A methionine on a helix of TraM, a transcriptional repressor from Agrobacterium fabrum, sits at the centre of this site, with hydrophobic neighbours close by and charged ones farther out. The starting design, a 65-residue minibinder, lays two helices across it. All structures and binding outcomes here are computed predictions, and none comes from an experiment.

Target sequence: MESEDATLTKKVELRPLVGLTRGLHPADLEKLTIDAIRAHRRLVEKADELFQALPESYKSGKEVGGPQHLCYIEASIEMHAQMSAVSTLISILGYIPNATVN

Starting binder: MSEAERERRSKERRVQEALRKLVELYRRFQAAPDASPEEDERMAIELRHAARRYKEALRELRELQ

Predicted structure:
């Protein structure tokens, strides 16, 4: 019979984070999650800025490749990787913490 | 509570709601089985739009501060 921790592990994308955070005090887990959300905000802003700077043919997908396009893709990769961590930490924590309050 | 504080709390709620919607959309697309390349491209566009709405909510809150 699988435990509830094992069931959570099967449902989240970044399963090693379940093990890594095991036993953390809830306040520490919340801090990690808020910090991850804040880091994600910076990556959203960076990726959006780079997307908006692309020529229209690249925004529409008519052209691909080259240094500017790859720069946007790299920022998008970072943003999506961080989103996976945020989503996983929210699942472990059990709620979306308020990251707008000091 | 002052009018200014009420407005700030309203903007904070909008930021939190936009984040919640972004998380829900992300999870929905990660759980989707059998996506075609065309569906994957649509998912990327939807996620970009949701991320932009989140960025705009954050901008509006920062303008009050």
């Amino acid at each position: 019979m699988e435990s509830e921790d094992a069931t959570l592990t099967k449902k989240v994308e970044l399963r090693p984070l379940v093990g890594l955070t095991r036993g953390l005090h809830p306040a520490d887990l919340e801090k990690l999650t808020i910090d991850a959300i804040r880091a994600h905000r910076r990556l959203v802003e960076k990726a959006d800025e780079l997307f908006q700077a692309l020529p229209e043919s690249y925004k529409s997908g008519k052209e691909v490749g080259g240094p500017q396009h790859l720069c946007y893709i790299e920022a998008s990769i970072e943003m999506h990787a961080q989103m996976s961590a945020v989503s996983t930490l929210i699942s472990i924590l059990g709620y979306i913490p308020n990251a707008t309050v000091n | 509570m002052s009018e200014a504080e009420r407005e700030r709390r309203s903007k904070e709620r909008r930021v939190q709601e936009a984040l919640r919607k972004l998380v829900e959309l992300y999870r929905r697309f990660q759980a989707a089985p059998d996506a075609s390349p065309e569906e994957d491209e649509r998912m990327a566009i939807e996620l970009r739009h949701a991320a932009r709405r989140y960025k705009e909510a954050l901008r509006e809150l920062r303008e009050l501060q």

Each mutant is built on and compared with the reference, meaning the best design so far. Target residues are marked as TraM's; all others are the binder's.

## Mutant 1: Q16L/Y54Q

Gln16 on helix 1 hydrogen-bonds to TraM's backbone at Ile96 and Pro97, while Tyr54 on helix 2 bonds to and lies against TraM's Arg41. For the Q16L/Y54Q variant, predicted affinity declines. Leu16 touches TraM's Asn98 and Thr100 without the backbone bonds, and Gln54 keeps its bond but not the packing. Either loss could be responsible.

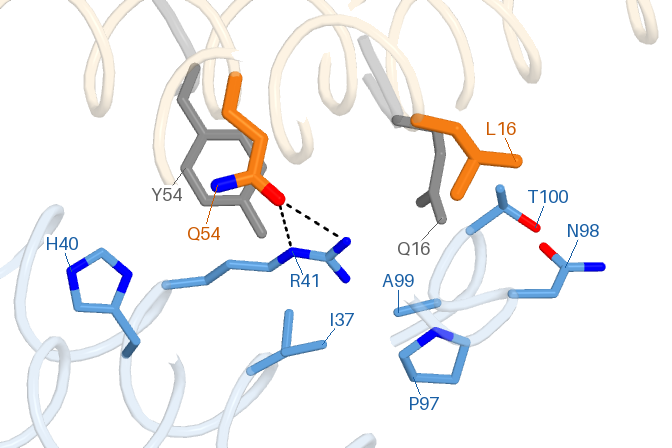
Q16L/Y54Q near TraM's Arg41, Asn98 and Thr100, with old side chains gray, new ones orange and target residues blue. Only one of the repeated predictions is pictured each time, with dashes for its possible hydrogen bonds; only those that persist from model to model count as bonds in the text.

## Mutant 2: E12Y/R52S

Glu12 on helix 1 grazes TraM's Thr100, and Arg52 on helix 2 grazes its Asp48 and Gln52. As a result of E12Y/R52S, much predicted affinity is lost. No reliable binding mode remains, which such marginal contacts don't explain.

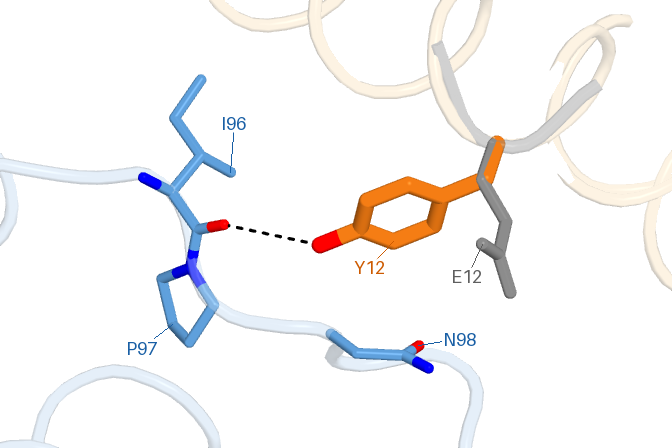
E12Y near TraM's Ile96, Pro97 and Asn98, with the old binder laid onto the new pose.

## Mutant 3: Y26P/R48W

Tyr26 on helix 1 covers TraM's Met83, Ser84 and Ser87 and hydrogen-bonds to its Glu13. Arg48 on helix 2 rests on TraM's Phe51. Once Y26P/R48W is introduced, the modelled interaction weakens sharply, leaving the binder's placement uncertain. Proline probably disturbs the helix, though the bulky tryptophan may also contribute.

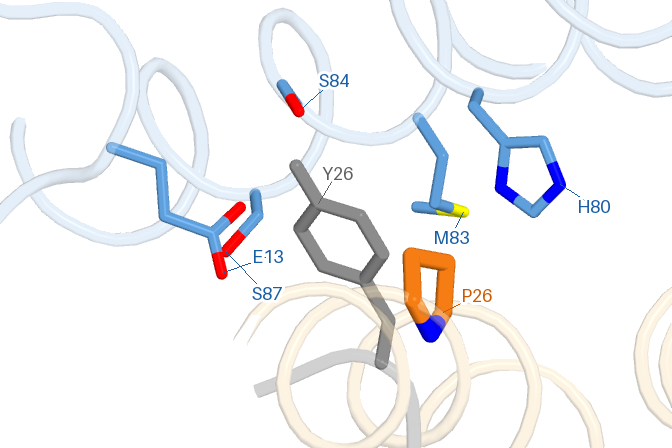
Y26P beside TraM's Glu13, Met83 and Ser87.

## Mutant 4: K55N

Lys55 on helix 2 lies against TraM's Glu45 and Asp48, forming a salt bridge with the latter. With K55N engineered in, TraM is expected to find the binder a looser partner. Asn55 reaches only TraM's Glu45, and Arg62 loses its salt bridge there. A short, neutral amide apparently leaves this acidic patch underserved.

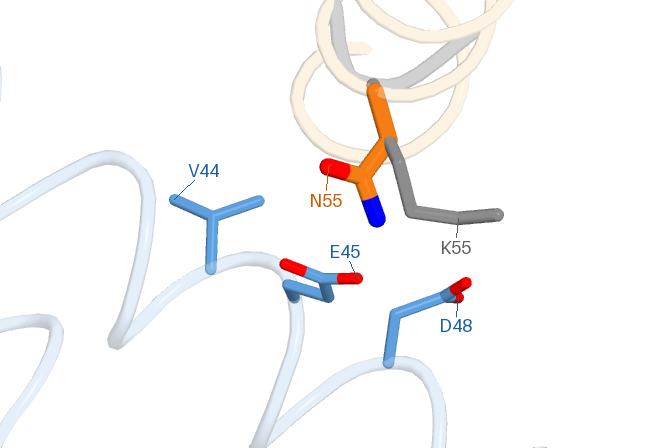
K55N beside TraM's Val44, Glu45 and Asp48.

## Mutant 5: V23L/R48G

Val23 on helix 1 touches TraM's Met83, and Arg48 its Phe51. For V23L/R48G, predicted affinity falls steeply, and no dependable complex forms. Glycine removes a packing side chain and tends to loosen helices, but this pair alone cannot assign blame.

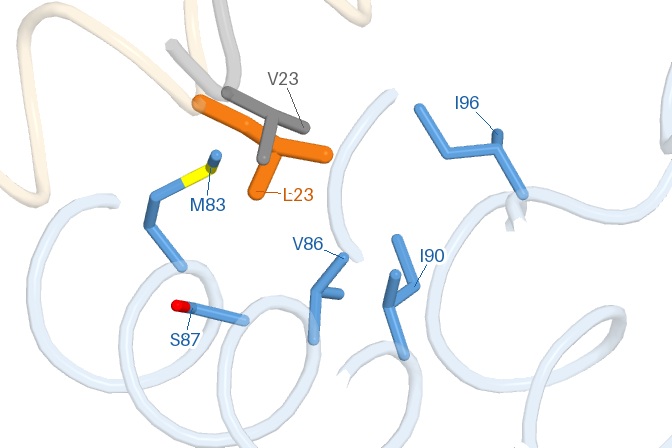
V23L near TraM's Met83, Ile90 and Ile96.

## Mutant 6: Q16W/L58E

Gln16 bonds to TraM's loop backbone, and Leu58 on helix 2 leans on TraM's Arg41. Q16W/L58E brings a large loss of computed affinity, with no trustworthy pose. Tryptophan may crowd the loop, or glutamate may replace leucine's nonpolar surface poorly, despite the nearby positive charge.

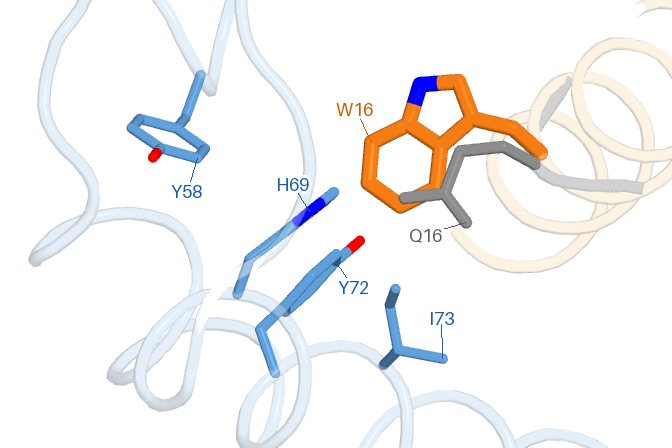
Q16W near TraM's Tyr58, His69 and Tyr72, with the old binder laid onto the new pose.

## Mutant 7: Y26F/R62K

Tyr26 hydrogen-bonds to TraM's Glu13, and Arg62, late in helix 2, pairs with its Glu45. Once Y26F/R62K is introduced, the predicted interaction persists essentially unaltered, so the reference stays. Both polar links vanish, but Phe26 retains the ring's packing, suggesting that the ring matters more than the hydroxyl.

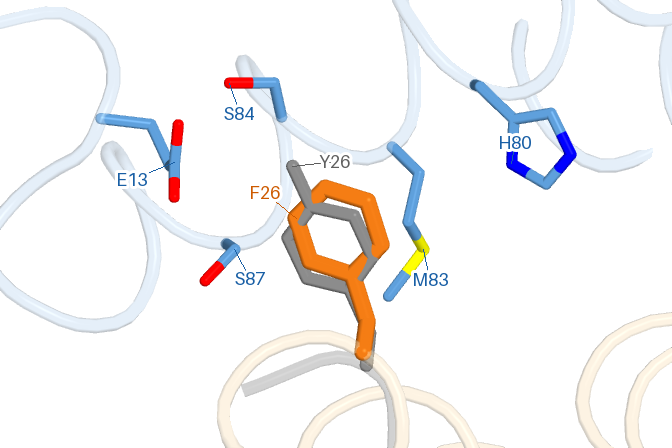
Y26F beside TraM's Glu13, Met83 and Ser84.

## Mutant 8: V23M/R27S

Val23 meets TraM's Met83, and Arg27, a turn along, hydrogen-bonds to its Ser87 and Ser91. Given V23M/R27S, the binder is predicted to be a looser partner. Met23 additionally reaches TraM's Ile90 and Ile96, but Ser27 makes no lasting contact. The lost hydrogen bonds probably outweigh the added packing.

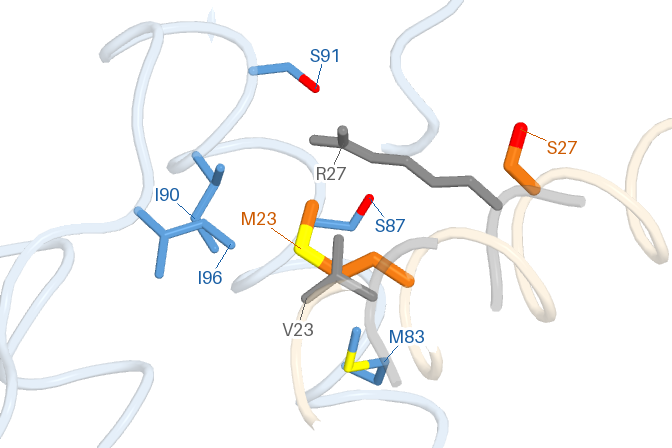
V23M/R27S near TraM's Met83, Ser87, Ile90 and Ser91.

## Mutant 9: V23L

Val23, which touches only TraM's Met83, now changes alone. For V23L, predicted affinity improves slightly, and this becomes the reference. Leu23 adds TraM's Ser87, Ile90 and Ile96, although Leu19 gives up the last of these. The longer side chain seems to fill the patch better, which also implicates R48G in mutant 5.

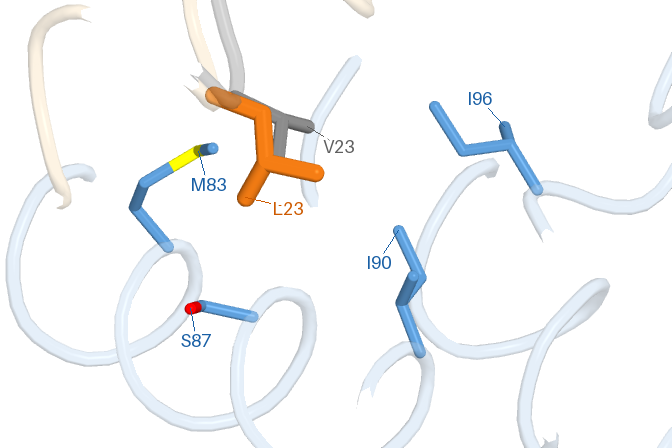
V23L beside TraM's Met83, Ser87, Ile90 and Ile96.

## Mutant 10: L19M/L23F/Q30N/R48Q

On helix 1, Leu19 touches TraM's Ile37, Leu23 its Met83 patch and Gln30 its Glu13, while Arg48 meets TraM's Phe51. As a result of L19M/L23F/Q30N/R48Q, predicted affinity drops heavily. The pose is unresolved, so crowding by Phe23 and removal of Arg48 are only candidate causes.

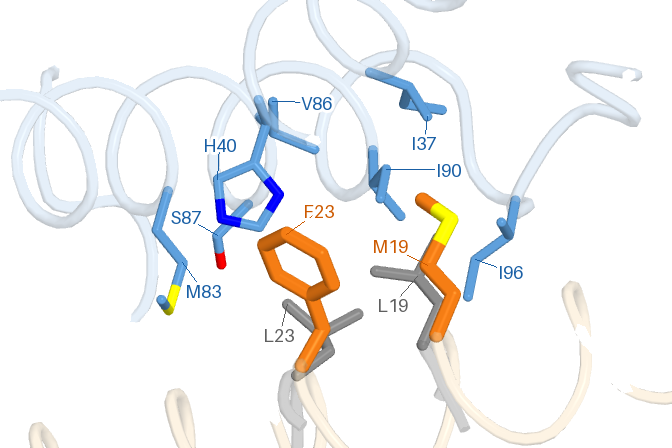
L19M/L23F near TraM's Ile37, Met83 and Ile90.

## Mutant 11: R52T/K55N

Arg52 brushes TraM's Asp48, the salt-bridge partner of Lys55. With R52T/K55N introduced, the modelled interaction is about as strong, and the reference stands. Thr52 and Asn55 both hydrogen-bond to that aspartate, and Arg59 forms a salt bridge with it. These contacts plausibly supply what K55N alone lacks.

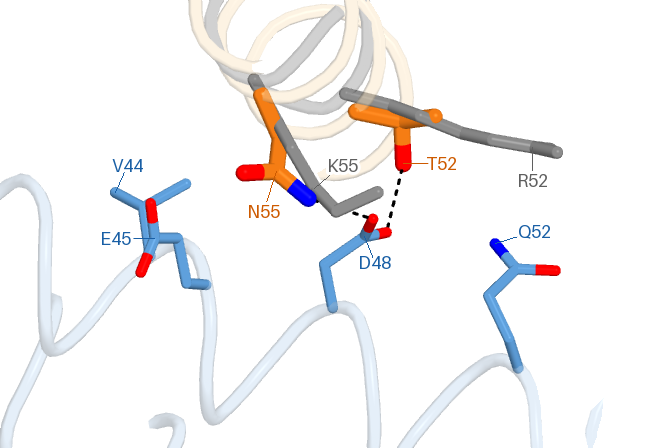
R52T/K55N beside TraM's Glu45, Asp48 and Gln52.

## Mutant 12: E12L

Glu12 only skims TraM's Thr100. If E12L is engineered in, TraM is expected to find a far looser partner. Leu12 settles against TraM's Asn98 and Thr100, while distant Tyr26 and Arg27 lose hydrogen bonds to its Glu13 and Ser87. A hydrophobic residue here may pull helix 1 out of position.

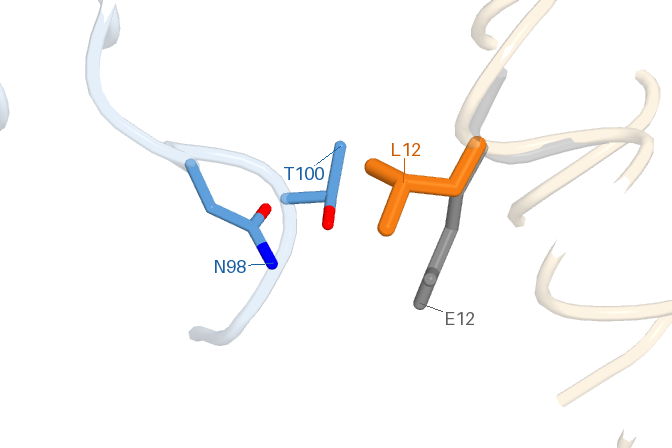
E12L beside TraM's Asn98 and Thr100.

## Mutant 13: Q30H/R62K

Gln30 rests on TraM's Glu13, and Arg62 pairs with its Glu45. For Q30H/R62K, computed affinity declines. His30 gains a hydrogen bond to TraM's Glu13, while Lys62 disengages. Mutant 7 tolerates the same salt-bridge loss, so the contacts don't clearly explain this result.

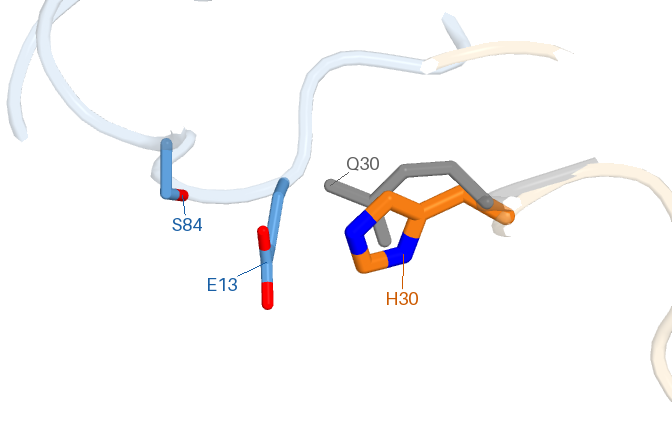
Q30H beside TraM's Glu13 and Ser84.

## Mutant 14: Y26F/R27N/R48G/L64A

Tyr26 and Arg27 both engage TraM's Ser87, Arg48 meets its Phe51, and Leu64 on helix 2 has no stable partner. As a result of Y26F/R27N/R48G/L64A, much predicted affinity is lost, and the docking becomes unreliable. R48G is already suspect, and shortening Arg27 may compound it.

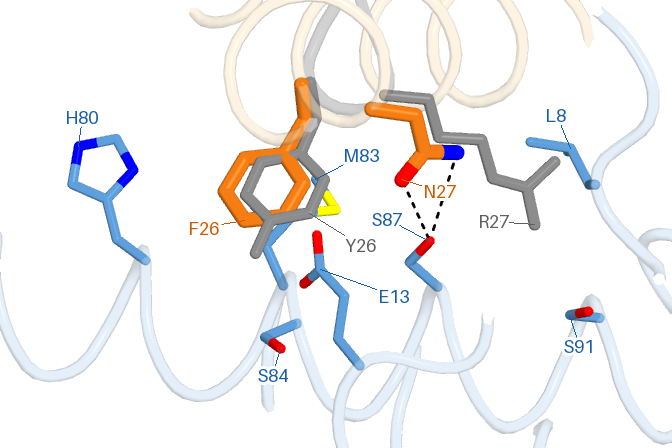
Y26F/R27N near TraM's Met83, Ser87 and Ser91.

## Mutant 15: L19I

Leu19 sits against TraM's Ile37. Once L19I is introduced, the predicted interaction weakens drastically, with no convincing placement. Isoleucine has leucine's size but branches nearer the backbone, so shape is the likely problem.

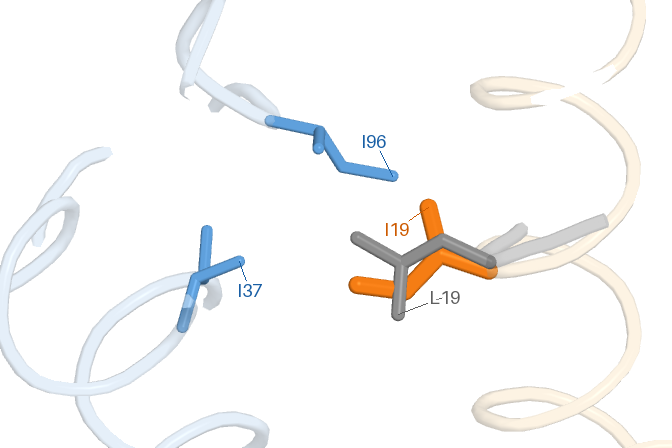
L19I near TraM's Ile37 and Ile96.

## Mutant 16: E12Q/L19F

Glu12 grazes TraM's Thr100, and Leu19 contacts its Ile37. With E12Q/L19F, TraM is predicted to find a tighter partner, which becomes the reference. Phe19 spans TraM's Ile37, Val86, Ile90 and Ile96, and Gln16 gains a bond to its Asn98. Gln12 stays peripheral, so the ring's wider hydrophobic contact is a plausible cause, though neither substitution is tested alone.

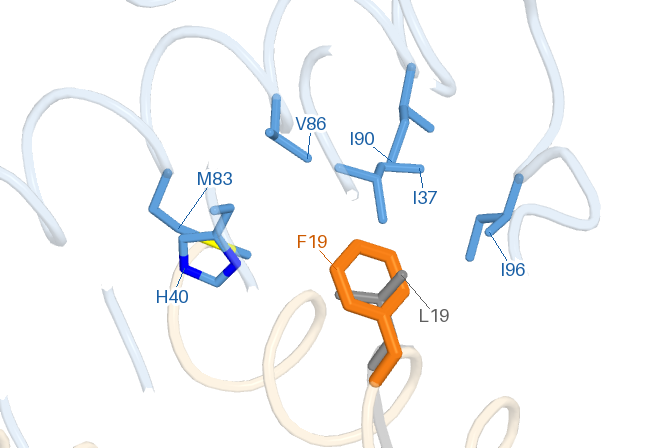
L19F among TraM's Ile37, Val86, Ile90 and Ile96.

## Mutant 17: Y26F/R52H/E56I/R62K

Tyr26 bonds to TraM's Glu13, Arg52 brushes its Asp48, Arg62 pairs with its Glu45, and Glu56 on helix 2 makes no lasting contact. For Y26F/R52H/E56I/R62K, predicted affinity improves, and all four carry forward. His52 packs against and hydrogen-bonds to TraM's Asp48, Phe26 keeps the ring contacts, Lys62 holds the salt bridge this time, and Ile56 stays unengaged. Helix 2 may seat better, since Leu47 and Tyr54 also gain packing, but the credit cannot be divided.

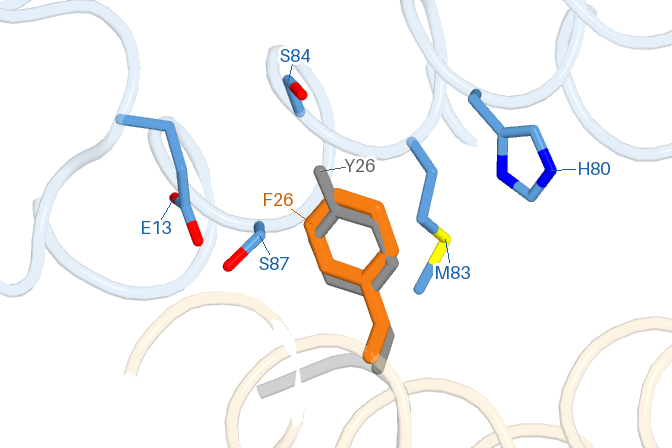
Y26F beside TraM's Glu13, Met83, Ser84 and Ser87.

## Mutant 18: R20Y/L22Q

On helix 1, Arg20 lies against TraM's Ile96, and Leu22 skims its His40 and Met83. As a result of R20Y/L22Q, predicted affinity is neither clearly gained nor lost, so the reference stays. Tyr20 takes over the same contact and Gln22 remains marginal. Small packing gains and losses elsewhere appear to cancel.

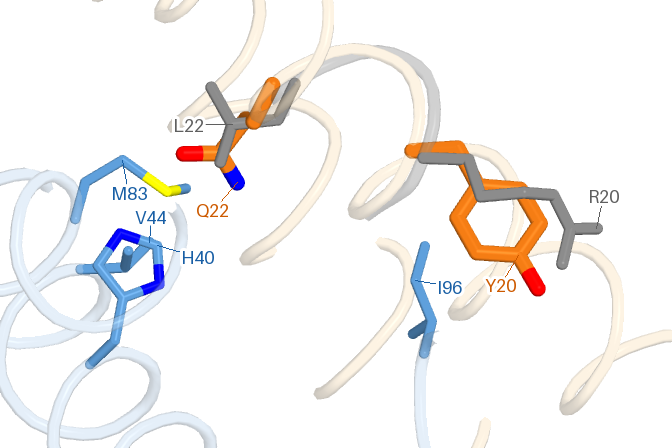
R20Y/L22Q near TraM's His40, Met83 and Ile96.

## Mutant 19: Q30M/L61A

Gln30 now hardly reaches TraM's Glu13, while Leu61 on helix 2 touches its Val101. Once Q30M/L61A is introduced, the modelled interaction strengthens, and both are kept. Met30 packs against TraM's Glu13. Ala61 still touches TraM's Val101, now joined by Val15 and by Gln12, which bonds to its backbone. The smaller alanine may let TraM's tail settle closer, although Met30 could matter as much.

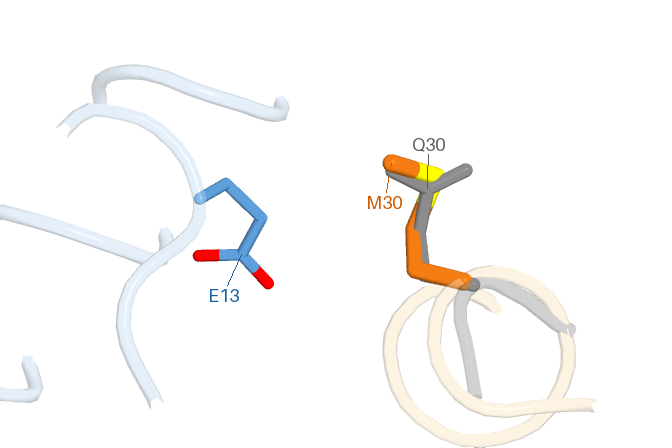
Q30M beside TraM's Glu13.

## What TraM wants from a binder

Mutant 19 is the best design overall, predicted to bind far better than the start. It carries E12Q/L19F/V23L/Y26F/Q30M/R52H/E56I/L61A/R62K.

Final binder: MSEAERERRSKQRRVQEAFRKLLELFRRFMAAPDASPEEDERMAIELRHAAHRYKIALREAKELQ

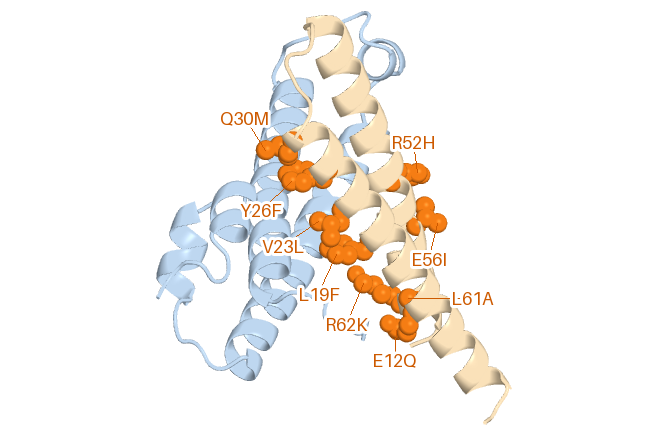
The final complex, with TraM pale blue, the binder pale orange and side chains that differ from the start as orange spheres.

On helix 1, the predictions favor a hydrophobic ridge of Phe19, Leu23 and an aromatic ring at 26, covering TraM's Met83 and the patch around its Ile90 and Ile96. Polar residues flank that ridge: Arg27 bonds to TraM's Ser87 and Ser91, and glutamines at 12 and 16 hold its tail.

On helix 2, they favor Arg48 against TraM's Phe51, Tyr54 and Leu58 against its Arg41, and hydrogen-bond donors or positive charges at 52, 55 and 62 facing its Glu45 and Asp48.

They disfavor isoleucine at 19, leucine at 12, glycine at 48, and removing Lys55 without compensation. Proline at 26, short side chains at 27 and hydrophobic ones at 16 also look risky, although those appear only alongside other substitutions.